# Fitting an antibody to the charged helices of ribosomal protein bL17

The site on bacterial large ribosomal subunit protein bL17 posed a problem of mixed chemistry. Its largely helical surface placed small hydrophobic patches among acidic and basic side chains. An antibody Fv had to cover the hydrocarbon while finding partners for any charges it shielded from water.

Target sequence: MPRPKKGPRLGGSPSHQRKILANLAAQLIVHERITTTTAKAKLLRPYVEKIITKAKRGDLHARRLVLRKIPDADVVTKLFDEVGPRYAERPGGYTRITRVGPRRGDGAEQAIIELV

Starting Fv: VH: DVQLQESGPSLVKPSQTLSLTCSVTGDTKHSLYWSWIRKFPGNRLEYMGFVRLNGSATYNPSLKSRISITRDTSKNQYYLDLNSVTTEDTATYYCANISSGYWGQGTLVTVSA VL: DIVLTQSPATLSVTPGNSVSLSCRASQSVSYRLHWYQQKSHESPRLLIKYIDELMSGIPSRFSGSGSGTDFTLSINSVETEDFGMYFCQQFYNLQLTFGGGTKLEIK

The predicted pose of the binder on its target:
């Protein structure tokens, strides 16, 4: 019984979408600024902001939950030891999306998503 | 799989600068923290510092006045410079990514006249 | 600086017996305490992360416990390949320190 998914979709199964978002979240945490399609950026924002909120808690349970999504020790170390503490005084809104127009080739709308 | 290899001189004279290179191969896409650790005679380990992907470094305060850790991402190499060495700096030096558990095999550096 | 004090410095054991190695921190390191093994002529090997999480490929005879400032590495039924140095390590507030180590040797 299909029904519309919330927000932009990347196609494929839900597990495929979460793998894409996990990889993009890791890239965003690593580089703090990435370019991707606007569709991916819009899906990534709520995904990564929930992860950053867990890093602000900083406890082991939160860390283990994030490791299930992003199984990369260095990325999670940066997230919990640097990024999370950076936003201790901020209740949300840790990312910004700026549209940058269509890319060459397939014309997909591109955006920059970055940590504020 | 990530592999680390230390290289540099095995003998350095007092007052000189000890310079070592860590060459890294394998999948380093998300490798953010590259550390130098040394093991003294008597089996004591000392963390020296690390460098981040963006080039900034954090050092052990006891070494901060004479240590530099840098990187060259195009060569996938990380460097240790330790200034004004004394015989107390004789140790086996390792490069490592601590969070992921990857270590080089270590290189013994002797500081002797 | 956070100081990690390991005891005993040397522990002699007959294979088949069980042992516990102690690590005490000068101040709380929360859950950020890890254990390494280093055998002769080898690089350190990570055994346990975050107090009690065994790394892949580490035998289940190894276990970790503790909290805050007091931590224990336990080896049930020591095997001959287990002899060597054991270090605790903490990484709190981007500052990393190692304990002085415990040498596990055959009795």
């Amino acid at each position: 019984m299909p029904r519309p998914k919330k927000g932009p979709r990347l196609g494929g199964s839900p597990s495929h979408q979460r793998k894409i978002l996990a990889n993009l979240a890791a890239q965003l945490i690593v580089h703090e600024r990435i370019t991707t399609t606007t569709a991916k950026a819009k899906l990534l924002r709520p995904y990564v902001e929930k992860i950053i909120t867990k890093a602000k808690r900083g406890d082991l349970h939160a860390r283990r939950l994030v490791l299930r999504k992003i199984p990369d020790a260095d990325v999670v170390t940066k997230l919990f030891d640097e990024v999370g503490p950076r936003y201790a005084e901020r209740p949300g809104g840790y990312t910004r999306i700026t549209r940058v127009g269509p890319r060459r080739g397939d014309g997909a709308e591109q955006a920059i998503i970055e940590l504020v | 799989d990530v592999q680390l290899q230390e290289s540099g001189p095995s003998l350095v004279k007092p007052s000189q600068t000890l310079s070592l290179t860590c060459s890294v191969t394998g999948d380093t896409k998300h490798s953010l923290y590259w550390s130098w650790i040394r093991k003294f005679p008597g089996n004591r380990l000392e963390y020296m510092g690390f460098v981040r992907l963006n080039g900034s470094a954090t050092y052990n305060p006891s070494l901060k006045s004479r240590i530099s850790i840098t990187r060259d991402t195009s060569k996938n190499q990380y460097y240790l410079d330790l200034n004004s060495v004394t015989t107390e700096d004789t140790a086996t030096y390792y490069c490592a990514n601590i969070s992921s558990g990857y270590w080089g095999q270590g290189t013994l550096v002797t500081v002797s006249a | 600086d956070i100081v990690l004090t390991q005891s005993p410095a040397t522990l002699s054991v007959t294979p088949g017996n069980s042992v516990s190695l102690s690590c005490r921190a000068s101040q709380s390191v929360s859950y950020r305490l890890h254990w390494y093994q280093q055998k002769s002529h080898e690089s350190p090997r990570l055994l346990i992360k975050y107090i009690d999480e065994l790394m892949s490929g580490i035998p289940s005879r190894f276990s970790g416990s503790g909290s805050g400032t007091d931590f224990t590495l336990s080896i049930n039924s020591v095997e001959t390949e287990d002899f060597g140095m054991y270090f605790c390590q903490q990484f709190y507030n981007l500052q990393l320190t190692f304990g002085g180590g415990t040498k596990l040797e055959i009795k």

All structures here were predicted, and every verdict on binding was computed from their interfaces, not measured. HC and LC mark the antibody's heavy and light chains, each numbered sequentially and not by an antibody scheme. Each design was made from the incumbent, the best design up to that point, and compared with it.

In the starting model, the HC lay over target V30 and the stretch from D72 to E82. The LC covered target G58 to R64 and also reached D81 and E82.

## CDR-H1 on the target helices

HC H30→F was predicted to strengthen binding and became the incumbent. The histidine, in CDR-H1, had rested against target V30, D72 and V75 and hydrogen-bonded to D72. Phenylalanine gave up that bond but kept those neighbours and extended to A26 and Q27. Covering more of this partly hydrophobic patch was probably worth more than the polar contact.

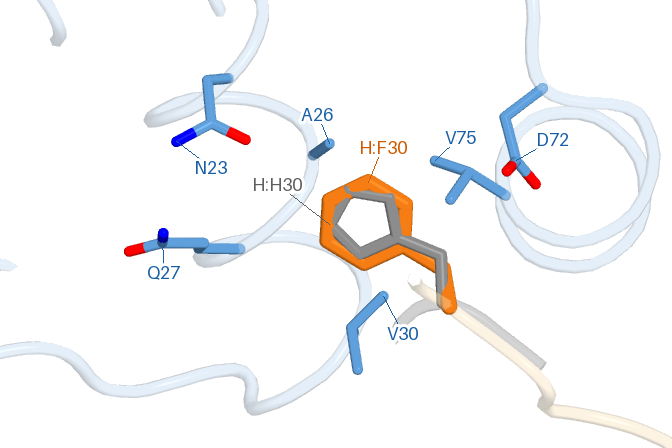
HC H30→F beside target A26, Q27, V30, D72 and V75, with the old side chain gray, the new one orange and target residues blue. Each close-up shows one of several predicted models, with close polar atoms joined by dashes; the description keeps to bonds found in a majority of the models.

HC F30→W scored level with the incumbent, so phenylalanine stayed. The indole touched the same target residues, A26, Q27, V30, D72 and V75. Apparently the patch could accommodate a larger ring but offered it little more to cover.

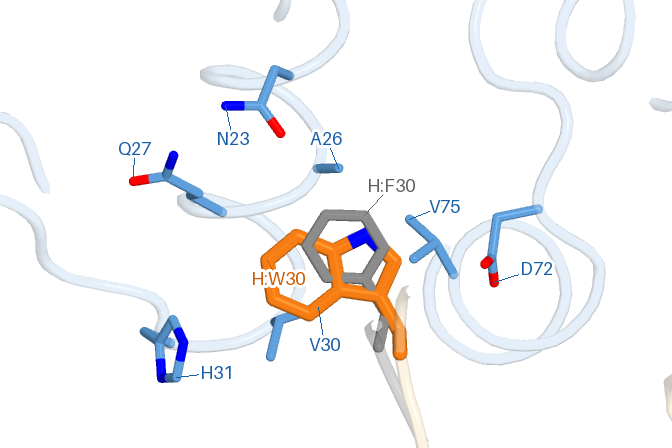
HC F30→W among target N23, A26, Q27, V30, H31, D72 and V75.

HC Y33→K brought a large predicted loss and was dropped. This CDR-H1 tyrosine had lain against target D74, T77, K78 and E82, with a hydrogen bond to E82. Lysine made only a salt bridge to E82. Nearby, HC L32 lost its backbone hydrogen bond to target D74, and HC S99 lost its contact with A73 and its bond to T77. The ring seemed to brace the neighbouring loops, something a flexible chain could not do even with a complementary charge.

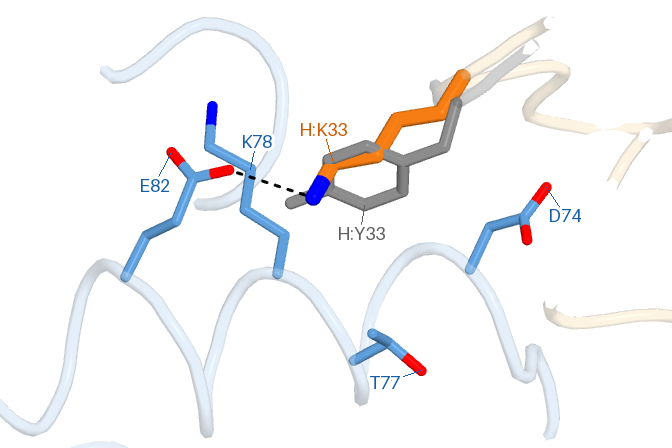
HC Y33→K with target D74, T77, K78 and E82.

## CDR-L2 and CDR-H2 beside charged residues

LC Y50→F left predicted binding essentially unchanged and was not kept. In CDR-L2, either ring sat against target L60 and R63, but only tyrosine hydrogen-bonded to R63. That bond evidently added little, perhaps because water could serve the arginine equally well.

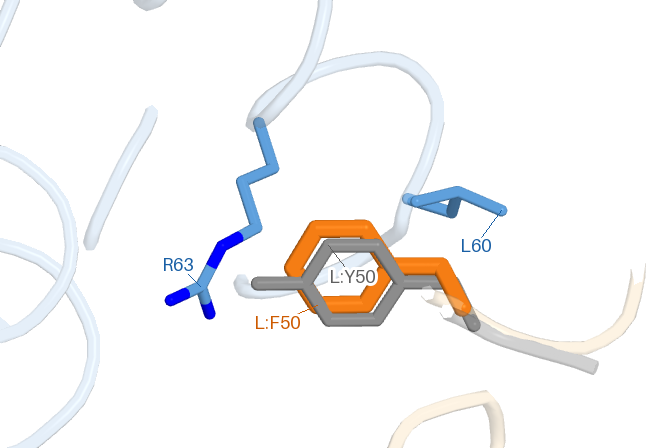
LC Y50→F against target L60 and R63.

With HC R52→W, the Fv was far less likely to bind, by the model, and the mutation was discarded. The CDR-H2 arginine had formed a salt bridge with target E82. The variant could not be placed reliably on the target, so its contacts were unknown. Losing the counter-charge to E82, adding a bulky rigid ring, or both could have been responsible.

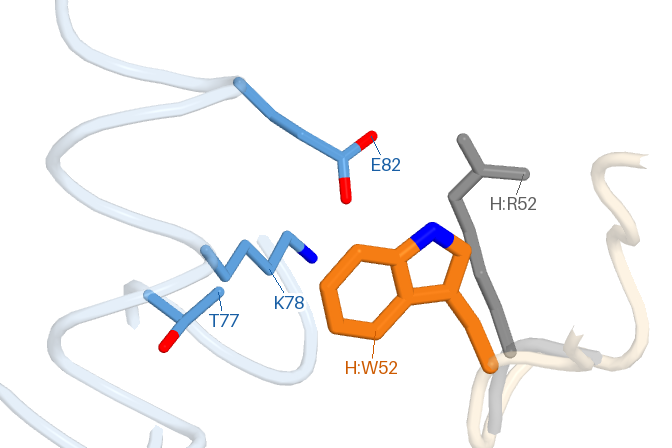
HC R52→W laid onto the earlier design's pose, near target T77, K78 and E82.

## Around CDR-L3, CDR-H3 and the framework

LC Y92→M scored above the incumbent and replaced it. Neither residue at this CDR-L3 position made consistent contact with the target, so the contacts did not explain the gain. An indirect effect on loop shape was possible.

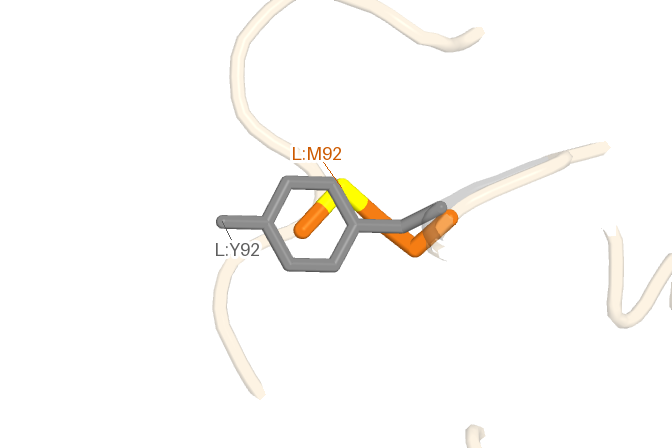
LC Y92→M, with no target residue close enough to be drawn.

The combination HC F30→W/HC N97→D/LC L94→Y was predicted to weaken binding sharply, and none of it was carried forward. HC W30 kept the phenylalanine's contacts and added a hydrogen bond to target D72. In CDR-L3, the leucine had touched target D81 and E82, whereas the tyrosine touched E82 and bonded to the D81 backbone. In CDR-H3, the asparagine's hydrogen bond to target D74 gave way to two carboxylates at close range. That repulsion was the likeliest cause, particularly as the tryptophan alone had been neutral, but the aspartate and tyrosine were never tested separately.

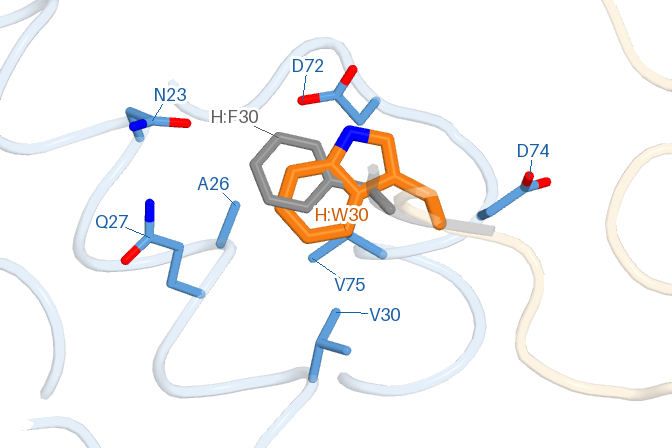
The HC F30→W mutation of this design, with target A26, Q27, V30, D72, D74 and V75.

LC K49→L also fell far below the incumbent and was set aside. This framework lysine, just before CDR-L2, had no persistent contact with the target, yet without it the model found no dependable arrangement of the complex. The contacts gave no explanation. The lysine may have supported nearby loops or helped offset the acidic surface at a distance.

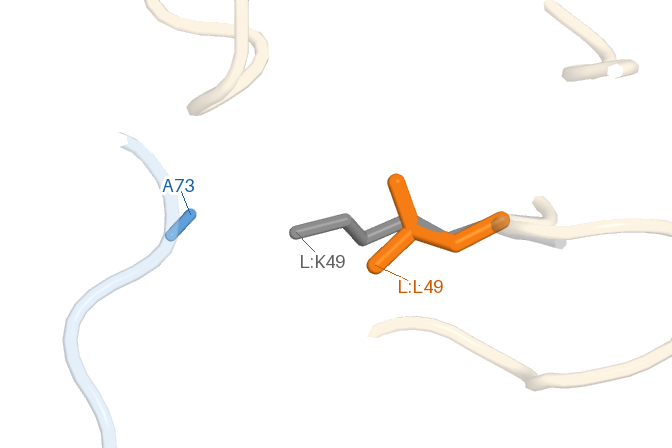
LC K49→L laid onto the earlier design's pose, near target A73.

## The heavy-chain loops near target V30 and D74

HC L32→I gave a predicted gain and became the new incumbent. Both isomers nestled against target V30, D74 and K78, and both made the backbone hydrogen bond to D74. With the contacts unchanged, the reason was uncertain, though a side chain branched nearer the backbone might have fitted more closely or steadied CDR-H1.

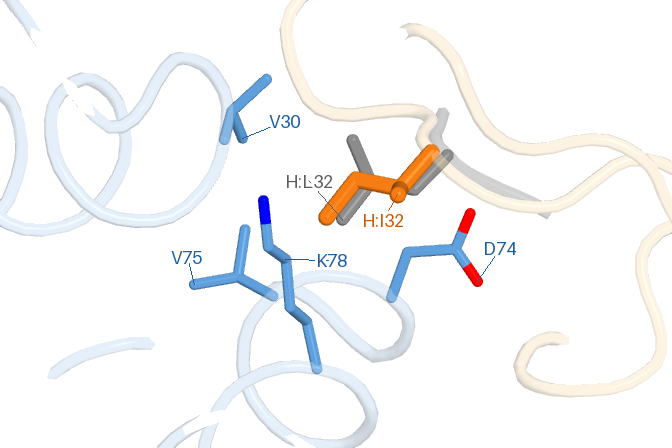
HC L32→I among target V30, D74, V75 and K78.

HC S31→L/LC L94→N/LC L96→M made no appreciable difference to predicted binding, and the incumbent stood. HC position 31 only grazed target D74 with either side chain, and LC position 96 had no regular target partner before or after. LC N94 lost the leucine's contacts with target D81 and E82. Meanwhile HC I32 picked up target V75, and HC F30 let go of V30. The LC L94 contacts looked dispensable, although opposing effects could have cancelled.

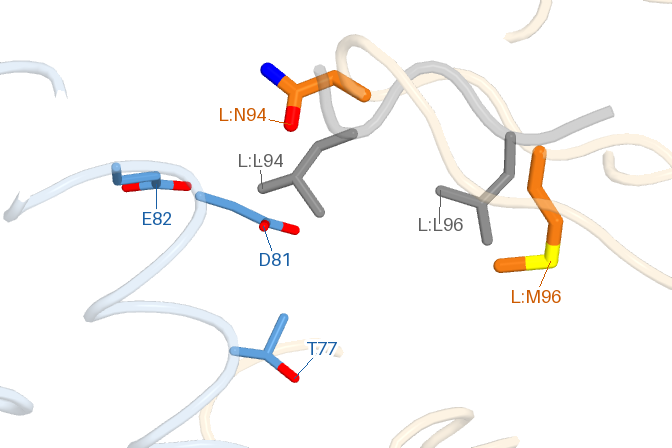
LC L94→N/LC L96→M near target T77, D81 and E82.

HC L53→D scored about the same as the incumbent and was not retained. Leucine and aspartate alike only brushed target V30 and H31. Tolerance of such different chemistry suggested that this CDR-H2 position remained mostly in solvent.

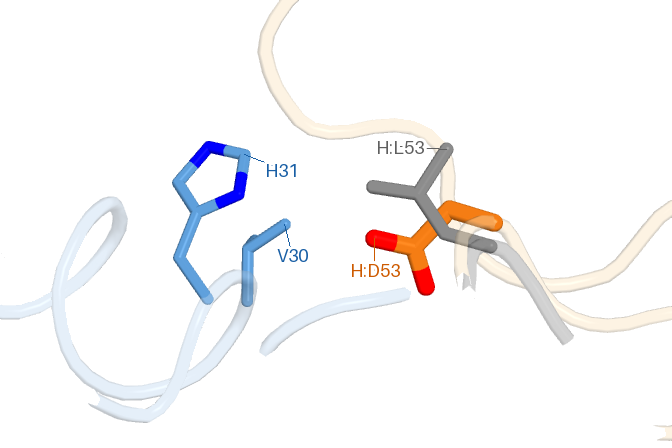
HC L53→D beside target V30 and H31.

HC S31→L/HC L53→N/HC S99→Y made the Fv more likely to bind, by the model, and all three mutations entered the incumbent. HC L31 still just reached target D74, and HC N53 only skimmed V30. The main rearrangement was in CDR-H3, where the serine had touched target A73 and D74 and hydrogen-bonded to D74 and T77. Tyrosine instead leaned on T77, while neighbouring HC S100 took up a hydrogen bond to D74. HC F30 lost contact with target V30. A ring against the threonine, with the aspartate still partnered, was a plausible source of the gain, but no design isolated it.

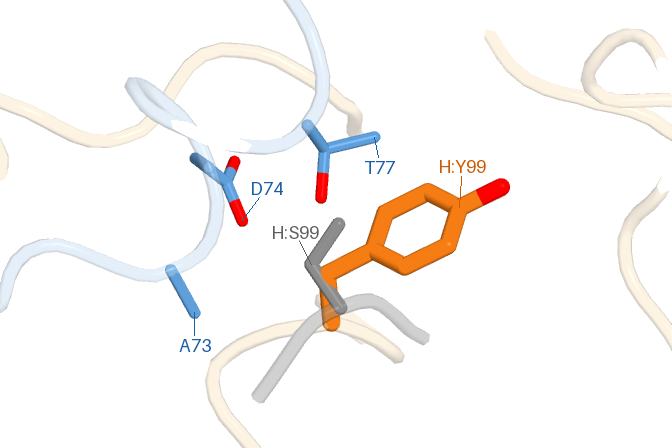
HC S99→Y with target A73, D74 and T77.

## The basic patch and the edge of CDR-H1

LC Y50→H produced neither a predicted gain nor a loss, so tyrosine remained. Histidine stayed against target L60 but lost both the packing and the hydrogen bond with R63, and HC F30 slipped away from target V75. Together with the phenylalanine result, this suggested that the position did not depend on engaging R63. Every ring tried had kept contact with L60.

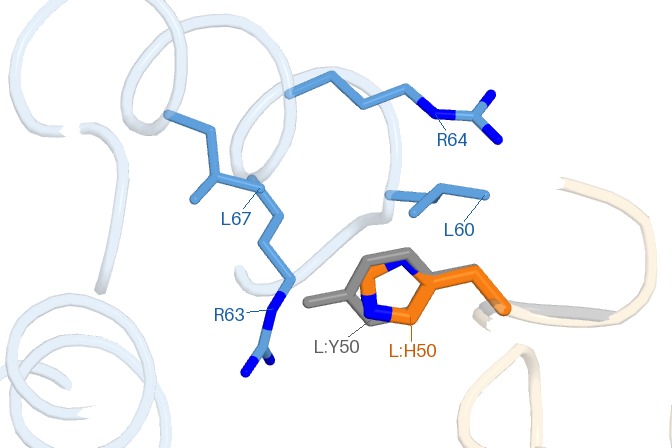
LC Y50→H near target L60, R63, R64 and L67.

For LC E53→D, predicted binding held steady, and the glutamate was kept. Both CDR-L2 acids formed a salt bridge with target R64, whose long, flexible side chain could presumably adjust to a shorter partner.

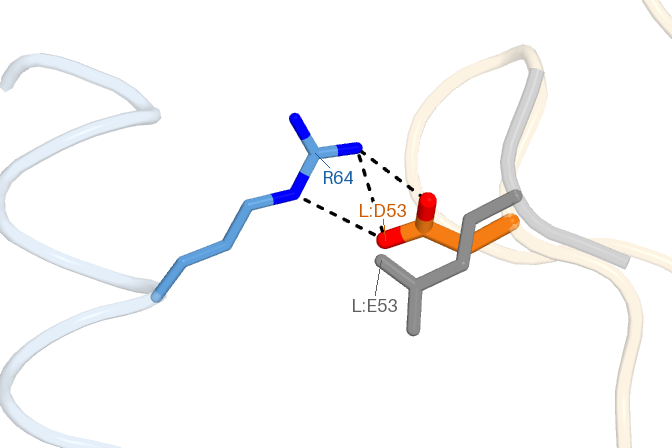
LC E53→D opposite target R64.

HC L31→H scored on a par with the incumbent and was not adopted. Like serine and leucine before it, histidine made only glancing contact with target D74, consistent with a permissive position on the rim.

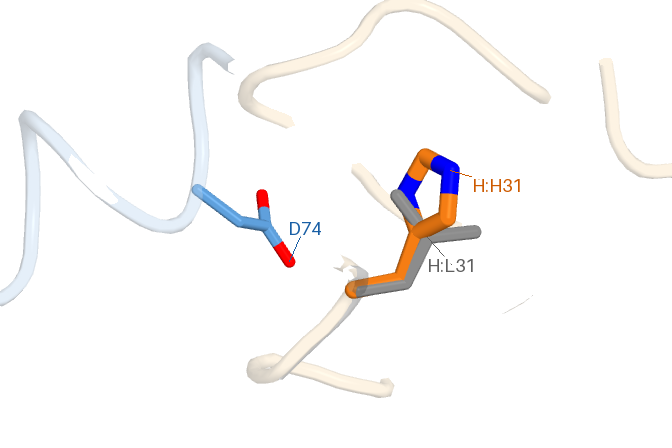
HC L31→H beside target D74.

HC F30→I/HC L31→Y/LC Y31→E led to a large predicted loss and was rejected. No trustworthy model of the complex emerged, so only the former contacts could be read. HC F30 had covered target A26, Q27, D72 and V75, while HC L31 had been marginal. LC Y31, in CDR-L1, had lain along target D59, L60 and R63 and hydrogen-bonded to R63 and the G58 backbone. The design thus removed a well-seated ring from each chain and may have brought an acid close to D59, but the loss could not be assigned to any one mutation.

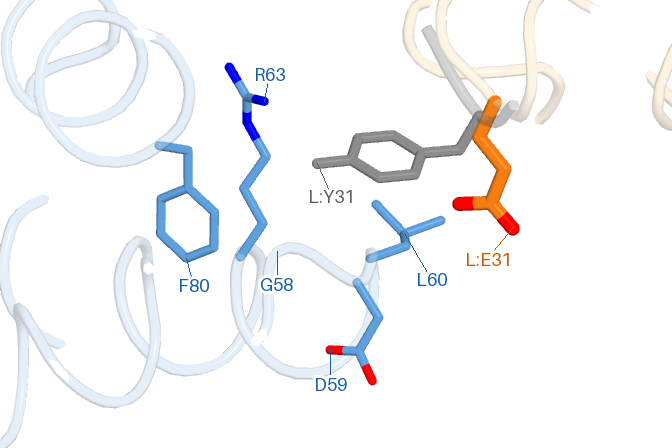
LC Y31→E laid onto the earlier design's pose, with target G58, D59, L60, R63 and F80.

## The assembled interface

The best design overall carried HC H30→F/HC S31→L/HC L32→I/HC L53→N/HC S99→Y/LC Y92→M. It scored far above the starting Fv, and its interface was predicted with confidence.

Final Fv: VH: DVQLQESGPSLVKPSQTLSLTCSVTGDTKFLIYWSWIRKFPGNRLEYMGFVRNNGSATYNPSLKSRISITRDTSKNQYYLDLNSVTTEDTATYYCANIYSGYWGQGTLVTVSA VL: DIVLTQSPATLSVTPGNSVSLSCRASQSVSYRLHWYQQKSHESPRLLIKYIDELMSGIPSRFSGSGSGTDFTLSINSVETEDFGMYFCQQFMNLQLTFGGGTKLEIK

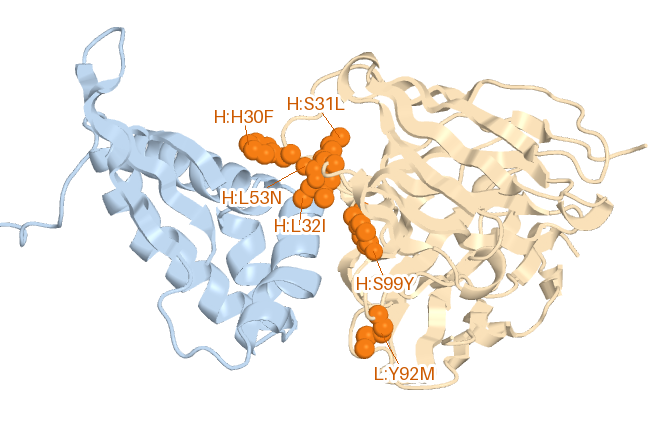
The whole final complex, with the target pale blue, the binder pale orange and side chains that differ from the start shown as orange spheres.

## What bL17 asks of a binder

The predictions favored a CDR-H1 rich in hydrophobic surface: phenylalanine or tryptophan at HC 30 over target A26, Q27 and V75, isoleucine at HC 32 against V30 and K78, and tyrosine at HC 33 across D74, T77, K78 and E82. They also favored arginine at HC 52 opposite E82. In the best model, neutral hydrogen-bond donors, HC N97 and HC S100, partnered target D74, and HC Y99 covered T77, although their individual contributions were unresolved.

On the LC side, that model kept Y31 along target G58 to R63, R32 paired with D81, and acids at positions 52 and 53 facing R64. Either acid served at LC 53, and each ring tried served at LC 50, while HC 31 and HC 53 appeared permissive. Despite lacking stable target contacts, methionine was favored over tyrosine at LC 92, and lysine over leucine at LC 49.

The predictions argued against trading the HC Y33 ring for a lysine salt bridge or replacing HC R52 with tryptophan. Less certainly, since the evidence came from combined mutations, they warned against placing an acid beside target D74 and against removing the rings at HC 30 and LC 31 together.